# A minibinder for a DUF4031 domain-containing protein

Target sequence: MENLTYITDKKRHLICEPYSLENLHRMAVELNINACWFHGGKYPHYDIPKRRIADIEERCKIVRPRELLQIIKDNQ

Starting binder: NEVENARVFLRFVQSLPIAKSIRTASGIRSMFGMLIREERRVRRRLARSRRNRARLRREIAQLAELRREFRRYLRFLARAAASGAGEEEAAQ

Predicted complex (target, then binder):
């Protein structure tokens, strides 16, 4: 059992803490976000579907885009 | 790397109760589609590349194996959903 903190910037990027690929996918299942919104590559994350912005952001800690990127970098 | 992303995703969804995996089938299909596209992309790169050929061949083999695993799991989920057995049999 894990407690995830959901984290977003105001640019629809979505990650979590503790940060890992497994936890990103667990977050998506918990938030009912389809895996098609997953973006891999150098900085893996989910995008928030546009129609879900209001309800998902309510459940997130809001950070600046630079801070979101730093969280990913620190856990790679 | 898309291979690692997909492996972690498949392992995670296979660890869920089967009813939950059935409900996530559209996401699993989305990842499966991405694997097919990625395999095609690497094959095109291999066809045009004089360097890294051995690495590209290994990547293609990994993607093909993973594509087969995804297809097999999707077939399993489809059968379980059609029979209703996945939810009720687990409960019994």
């Amino acid at each position: 059992m894990e407690n995830l903190t959901y984290i977003t910037d105001k640019k629809r990027h979505l990650i979590c803490e503790p940060y890992s690929l497994e936890n990103l996918h667990r977050m998506a299942v918990e938030l009912n976000i389809n895996a098609c919104w997953f973006h891999g590559g150098k900085y893996p994350h989910y995008d928030i579907p546009k129609r879900r912005i209001a309800d998902i952001e309510e459940r997130c800690k809001i950070v600046r885009p630079r801070e979101l990127l730093q969280i990913i970098k620190d856990n790679q | 790397n898309e291979v690692e992303n997909a492996r972690v995703f498949l392992r995670f969804v296979q660890s869920l109760p089967i009813a939950k995996s059935i409900r996530t089938a559209s996401g699993i299909r989305s990842m499966f589609g991405m694997l097919i596209r990625e395999e095609r992309r690497v094959r095109r790169r291999l066809a045009r590349s004089r360097r890294n050929r051995a690495r590209l061949r290994r990547e293609i083999a990994q993607l093909a194996e993973l594509r087969r695993e995804f297809r097999r799991y999707l077939r399993f989920l489809a059968r379980a959903a059609a029979s209703g057995a996945g939810e009720e049999e687990a409960a019994q």

All structures and binding effects here are computational predictions, not experimental measurements.

## Binder helix 2

The first variant changes binder Lys20 to Phe, Ser26 to Arg and Ser30 to Glu. In the starting design, the initial parent, Ser26 hydrogen-bonds to target Asn34, Ser30 rests against target Cys36, and Lys20 has no lasting contact. This binder is predicted to bind more weakly than the parent. No reliable bound arrangement emerges. Long, charged side chains may fit poorly where the serines sit, but the mutations cannot be judged separately.

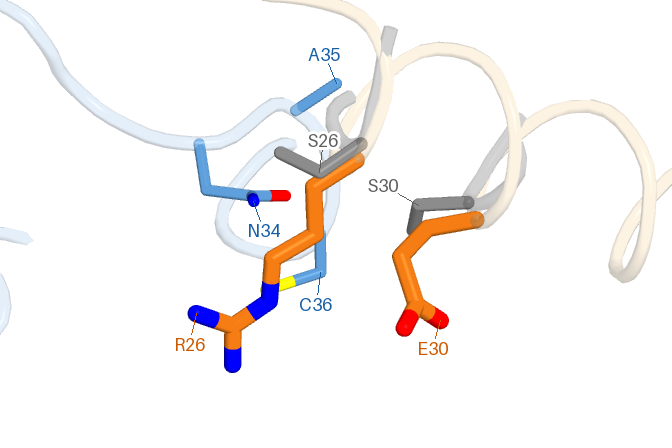
Binder Ser30 to Glu and Ser26 to Arg near target Asn34, Ala35 and Cys36, with old side chains gray, new ones orange and target residues blue. Throughout, dashed lines are the polar contacts of just the one model drawn; a bond that most other predictions lack is treated as absent in the text.

## Binder helix 1 and its surroundings

Next come binder Asn5 to Gln, Phe9 to Met and Phe12 to Tyr. Asn5 touches target Phe38, Phe9 lies against target His25 and Ala35, and Phe12 covers target His25, Arg26 and Val29. Together, these mutations disfavor predicted binding. The binder's placement becomes uncertain. Losing the ring at position 9 or adding a hydroxyl at 12 could be responsible, as could the longer amide at 5.

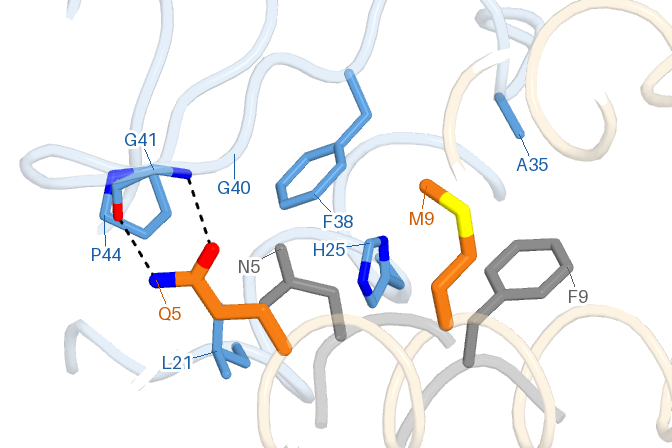
Binder Asn5 to Gln and Phe9 to Met, with target residues including His25, Ala35 and Phe38.

Binder Asn5, the neighbor of target Phe38, now changes alone to Tyr. As a result, predicted affinity increases greatly. Tyr5 reaches target Leu21, Phe38, Gly40, Gly41 and Pro44, and hydrogen-bonds to the Gly41 backbone. Binder Glu2 also bonds to that backbone, and binder Glu4 meets target Leu21. Glycines leave a loop's backbone exposed, which probably suits a broad ring with a polar tip. This variant becomes the parent.

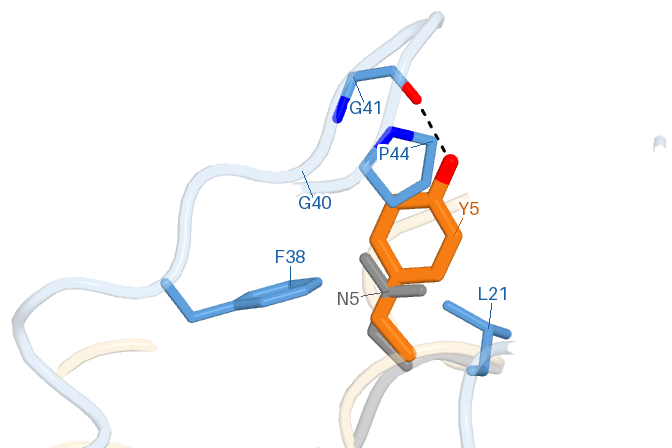
Binder Asn5 to Tyr among target Leu21, Phe38, Gly40, Gly41 and Pro44.

The following variant combines binder Glu4 to His, Tyr5 to Asn and Ala25 to Ser. Glu4 touches target Leu21, Tyr5 spans Leu21 and the target's glycine loop, and Ala25 has no regular partner. This variant may well bind far less tightly than the parent in the model. It has no dependable docked position. Removing the tyrosine likely undoes its benefit, though the other mutations may contribute.

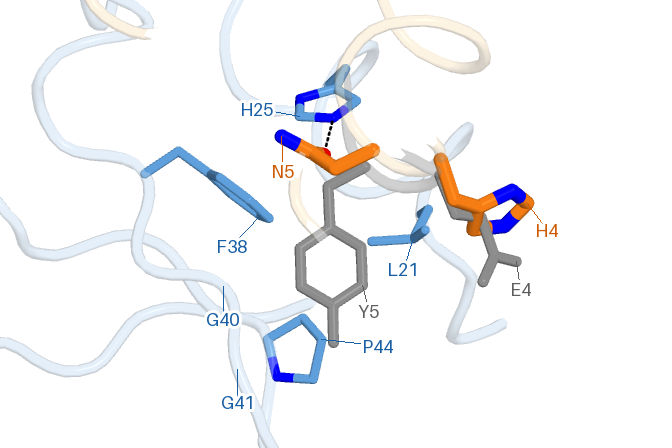
Binder Tyr5 to Asn and Glu4 to His, with target residues including Leu21, Phe38 and Gly41.

Binder Val8, which sits against target Leu21 and Glu22, is changed to Glu. The variant is expected to lose much of its affinity. Glu8 retains only Leu21, while binder Glu2 and Glu4 lose their contacts. A carboxylate is probably a poor match for a nonpolar leucine, and may be repelled by target Glu22.

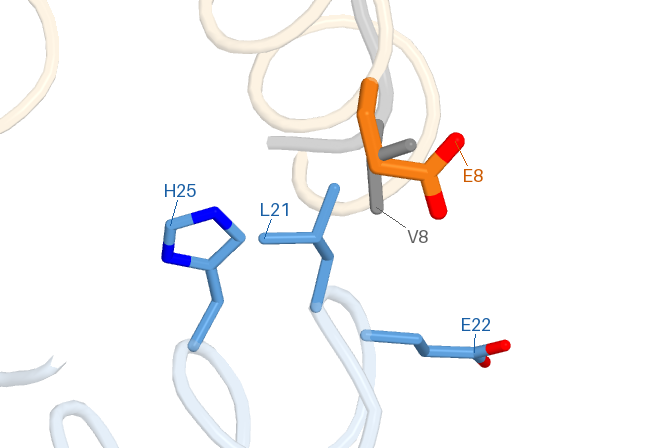
Binder Val8 to Glu beside target Leu21, Glu22 and His25.

Binder Glu4 to Ser and Tyr5 to Ser alter the pair that shares target Leu21, with Tyr5 also reaching the glycine loop. With these mutations, the modelled binder appears to bind much less tightly. Ser4 has no persistent contact, Ser5 touches only target Phe38, and binder Glu2 loses its hydrogen bond. Serine seems too short to span the surface that tyrosine covers, although position 4 may share in the loss.

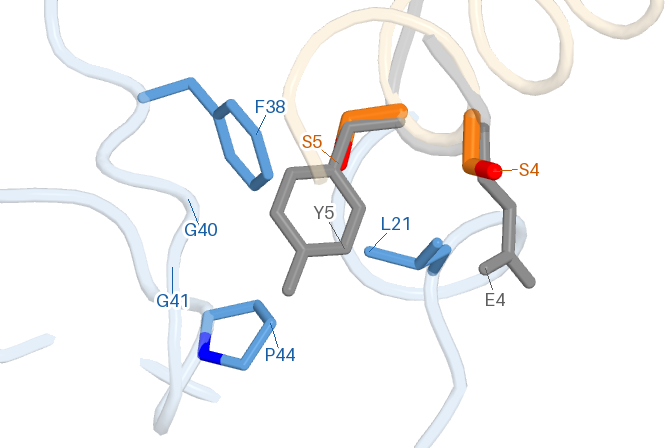
Binder Tyr5 to Ser and Glu4 to Ser near target Leu21, Phe38, Gly40, Gly41 and Pro44.

Another variant makes binder Glu4 to His, Phe9 to Tyr and Ser26 to Arg. The old residues contact target Leu21, the His25 and Ala35 pair, and Asn34, respectively. This binder is predicted to bind about as strongly as the parent, which stays in place. Tyr9 keeps the contacts of Phe9, but His4 and Arg26 only graze their partners, and the hydrogen bonds of binder positions 2 and 26 disappear. Those bonds may be dispensable, or gains and losses may cancel.

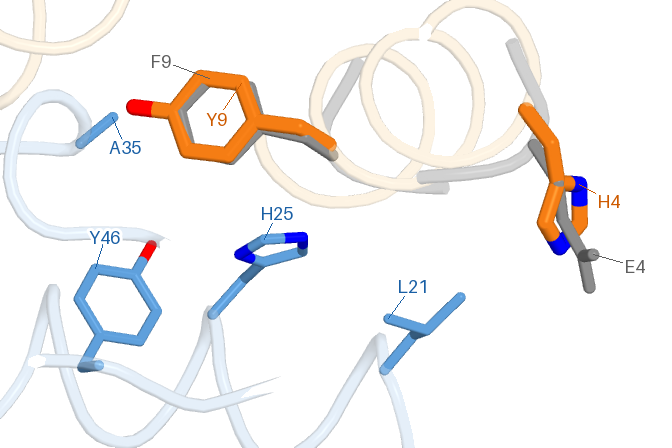
Binder Phe9 to Tyr and Glu4 to His, with target Leu21, His25, Ala35 and Tyr46.

Binder Phe9, lying against target His25 and Ala35, is next changed to Leu. This mutation strongly disfavors computed binding. The complex can no longer be placed with confidence. Leucine is also hydrophobic, so the site probably needs the reach and flat face of a ring. That fits both the tolerance of Tyr and the earlier loss in the variant containing Met.

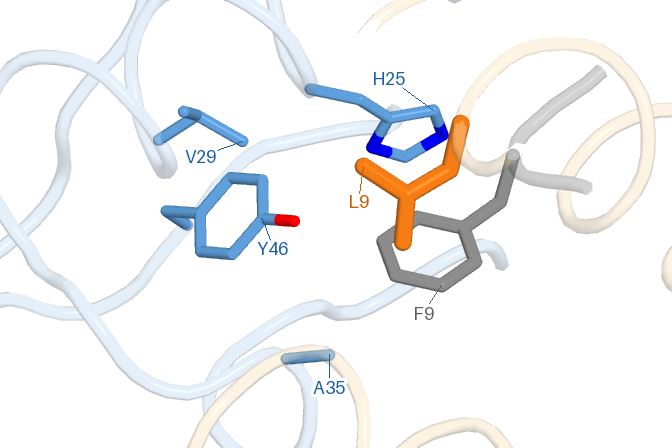
Binder Phe9 to Leu near target His25, Val29, Ala35 and Tyr46.

Binder Ala6, which makes no sustained contact with the target, is changed to Leu. As a result, predicted affinity increases. Leu6 also stays clear of the target, and several contacts drop away: binder Glu4 with target Leu21, Tyr5 with target Phe38, and Val8 with target Glu22. The contacts do not explain the gain, though better packing within the binder is possible. Leu6 is carried forward.

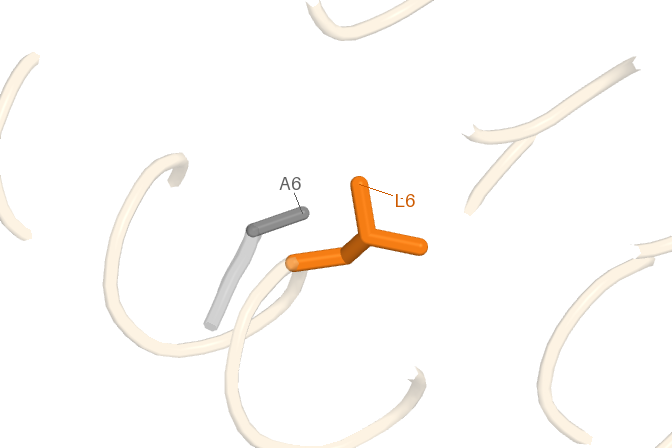
Binder Ala6 to Leu, with no target residue close enough to be drawn.

## The aromatic contacts and binder position 27

Binder Phe12 to His is paired with Gly27 to Asn. Phe12 covers target His25, Arg26 and Val29, while Gly27, in helix 2, just brushes target Asn34 and Ala35. The predictions suggest that this variant may well bind far less tightly than the parent.

His12 keeps only target Arg26. Asn27 presses against target Asn34 and Ala35, hydrogen-bonding to the Ala35 backbone. The binder's Tyr5 gains a backbone hydrogen bond to target His25 and regains Phe38, and its Val8 regains target Glu22, but its Ser26 and Ser30 lose their partners. The new contacts apparently cannot offset reduced nonpolar cover at position 12, a displaced helix 2, or both.

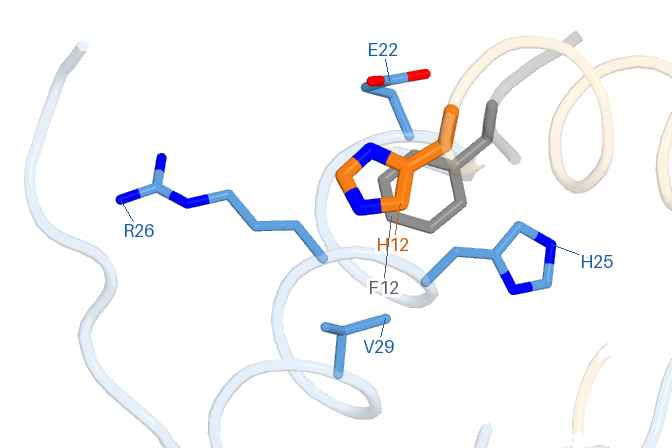
Binder Phe12 to His with target Glu22, His25, Arg26 and Val29.

The next pair is binder Tyr5 to Lys and Gly27 to Thr. Tyr5 contacts target Leu21, Gly40, Gly41 and Pro44, and Gly27 lies close to target Asn34 and Ala35. The variant is predicted to lose a great deal of affinity. No trustworthy binding mode is found. Lysine has length but no flat ring, and branched threonine may crowd the target, so either could account for the loss.

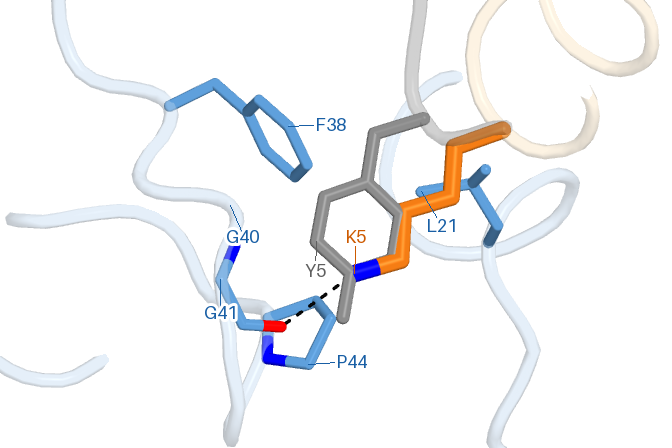
Binder Tyr5 to Lys near target Leu21, Phe38, Gly40, Gly41 and Pro44.

Binder Gly27, in light contact with target Asn34 and Ala35, then changes alone to Arg. With this mutation, the binder appears to bind much less tightly in the model. Its position on the target is unresolved. Helix 2 probably passes too close to the target here to take a side chain without shifting, which also fits the Asn and Thr variants.

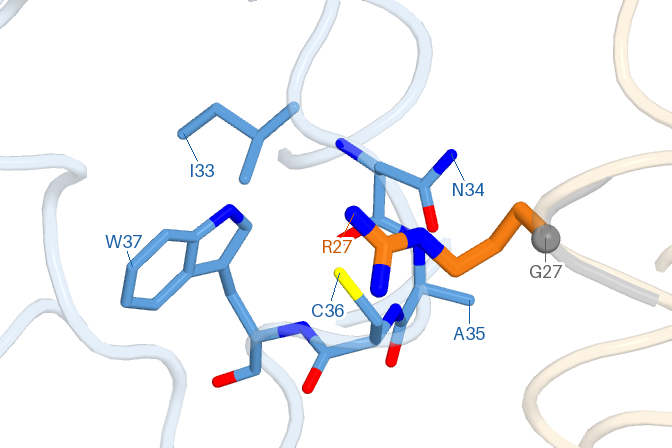
Binder Gly27 to Arg, laid onto the parent's pose, beside target Ile33, Asn34, Ala35, Cys36 and Trp37.

## Binder position 9 and the rim

Binder Phe9 to Tyr is combined with Ser21 to Ala in helix 2 and Ser49 to Gly in a loop. Phe9 rests against target His25 and Ala35, while neither serine holds a contact. This binder is predicted to bind more strongly than the parent. Tyr9 preserves the ring's contacts, Ala21 and Gly49 remain off the interface, and binder Lys20 now reaches target Val29. Alanine may steady the helix and glycine may relax the loop, but no single mutation can be credited. All three pass into the new parent.

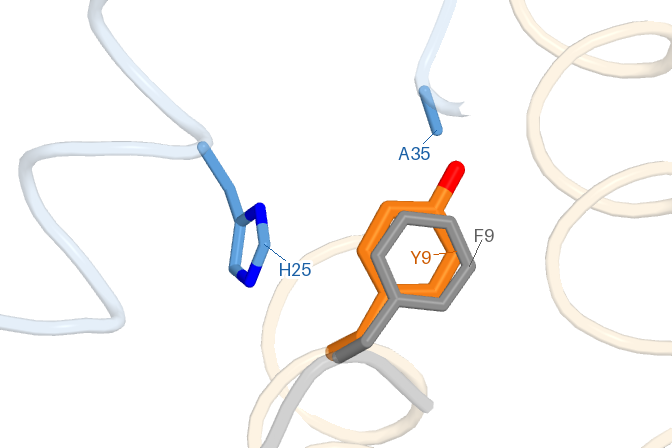
Binder Phe9 to Tyr against target His25 and Ala35.

Binder Glu4 to His and Met34 to Ala change residues that only skim target Leu21 and Phe38, respectively. These mutations at the edge of the binding region favor predicted binding. His4 still skims Leu21, and Ala34 has no stable contact. The binder also loses the bond from its Glu2 to target Gly41 and the contact of its Lys20 with target Val29. The contacts offer no clear reason for the improvement. Both mutations are kept.

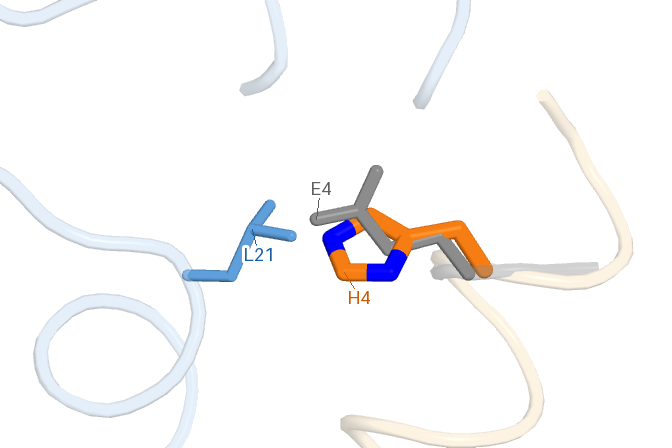
Binder Glu4 to His beside target Leu21.

Binder Leu16, a loop residue lightly touching target Val29, is changed to Val. As a result, predicted affinity decreases sharply. Val16 no longer holds any contact with the target. So faint a contact hardly explains so large a loss, and the shorter, beta-branched side chain may also disturb the loop joining helices 1 and 2.

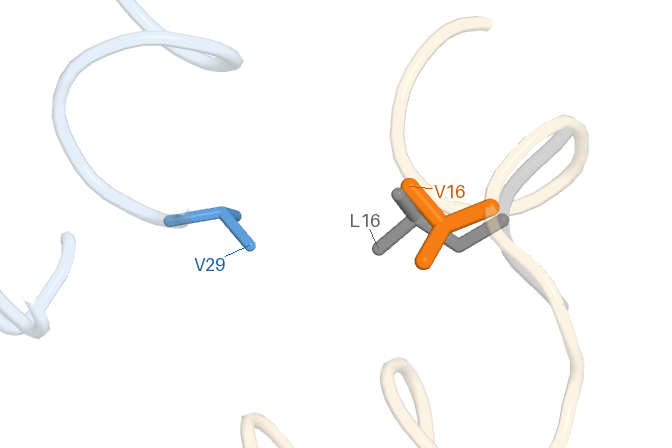
Binder Leu16 to Val near target Val29.

Binder Glu2, now only marginally in contact with target Gly41, is changed to Arg. Taken alone, this variant may well bind less tightly than the parent, according to the prediction. Arg2 finds no lasting partner. Little contact is lost, so the cause may be charge: an acidic residue generally suits the start of a helix better than a basic one.

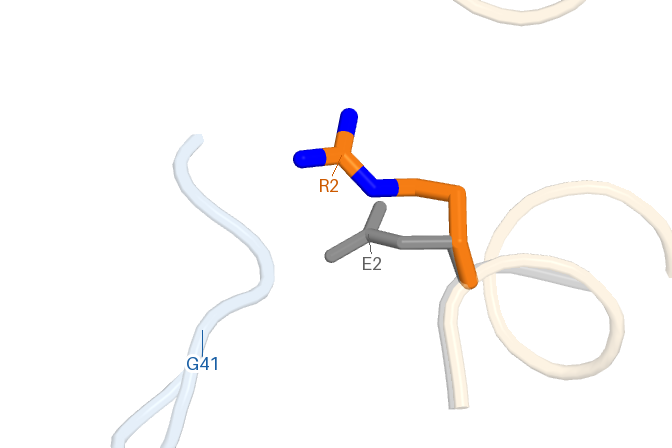
Binder Glu2 to Arg near target Gly41.

## The interface as a whole

The best design carries Glu4 to His, Asn5 to Tyr, Ala6 to Leu, Phe9 to Tyr, Ser21 to Ala, Met34 to Ala and Ser49 to Gly. It is predicted to bind far better than the starting binder, with a confidently modelled interface.

Final binder: NEVHYLRVYLRFVQSLPIAKAIRTASGIRSMFGALIREERRVRRRLARGRRNRARLRREIAQLAELRREFRRYLRFLARAAASGAGEEEAAQ

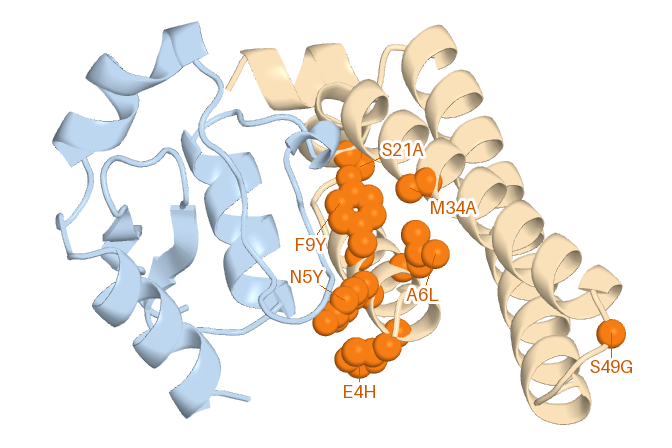
The final complex, with the target pale blue, the binder pale orange and side chains that differ from the start as orange spheres.

The predictions favor a largely aromatic face on binder helix 1. Tyr5 gives the clearest gain, covering target Leu21, Gly40, Gly41 and Pro44 and hydrogen-bonding to the Gly41 backbone. Position 8 suits a nonpolar residue such as Val against target Leu21. Position 9 suits Phe or Tyr against target His25 and Ala35. Phe12 covers target His25, Arg26 and Val29, though its replacements appear only alongside other mutations.

On helix 2, the favored design keeps Gly27, with Ser26 bonding to target Asn34, Ser30 against target Cys36 and Met31 against target Phe38. The Ser26 bond may be optional. Away from the main contacts, the predictions favor Leu at binder positions 6 and 16, and Glu over Arg at position 2. They argue against non-aromatic residues at binder positions 5 and 9, an acid at 8, valine at 16 and bulk at 27.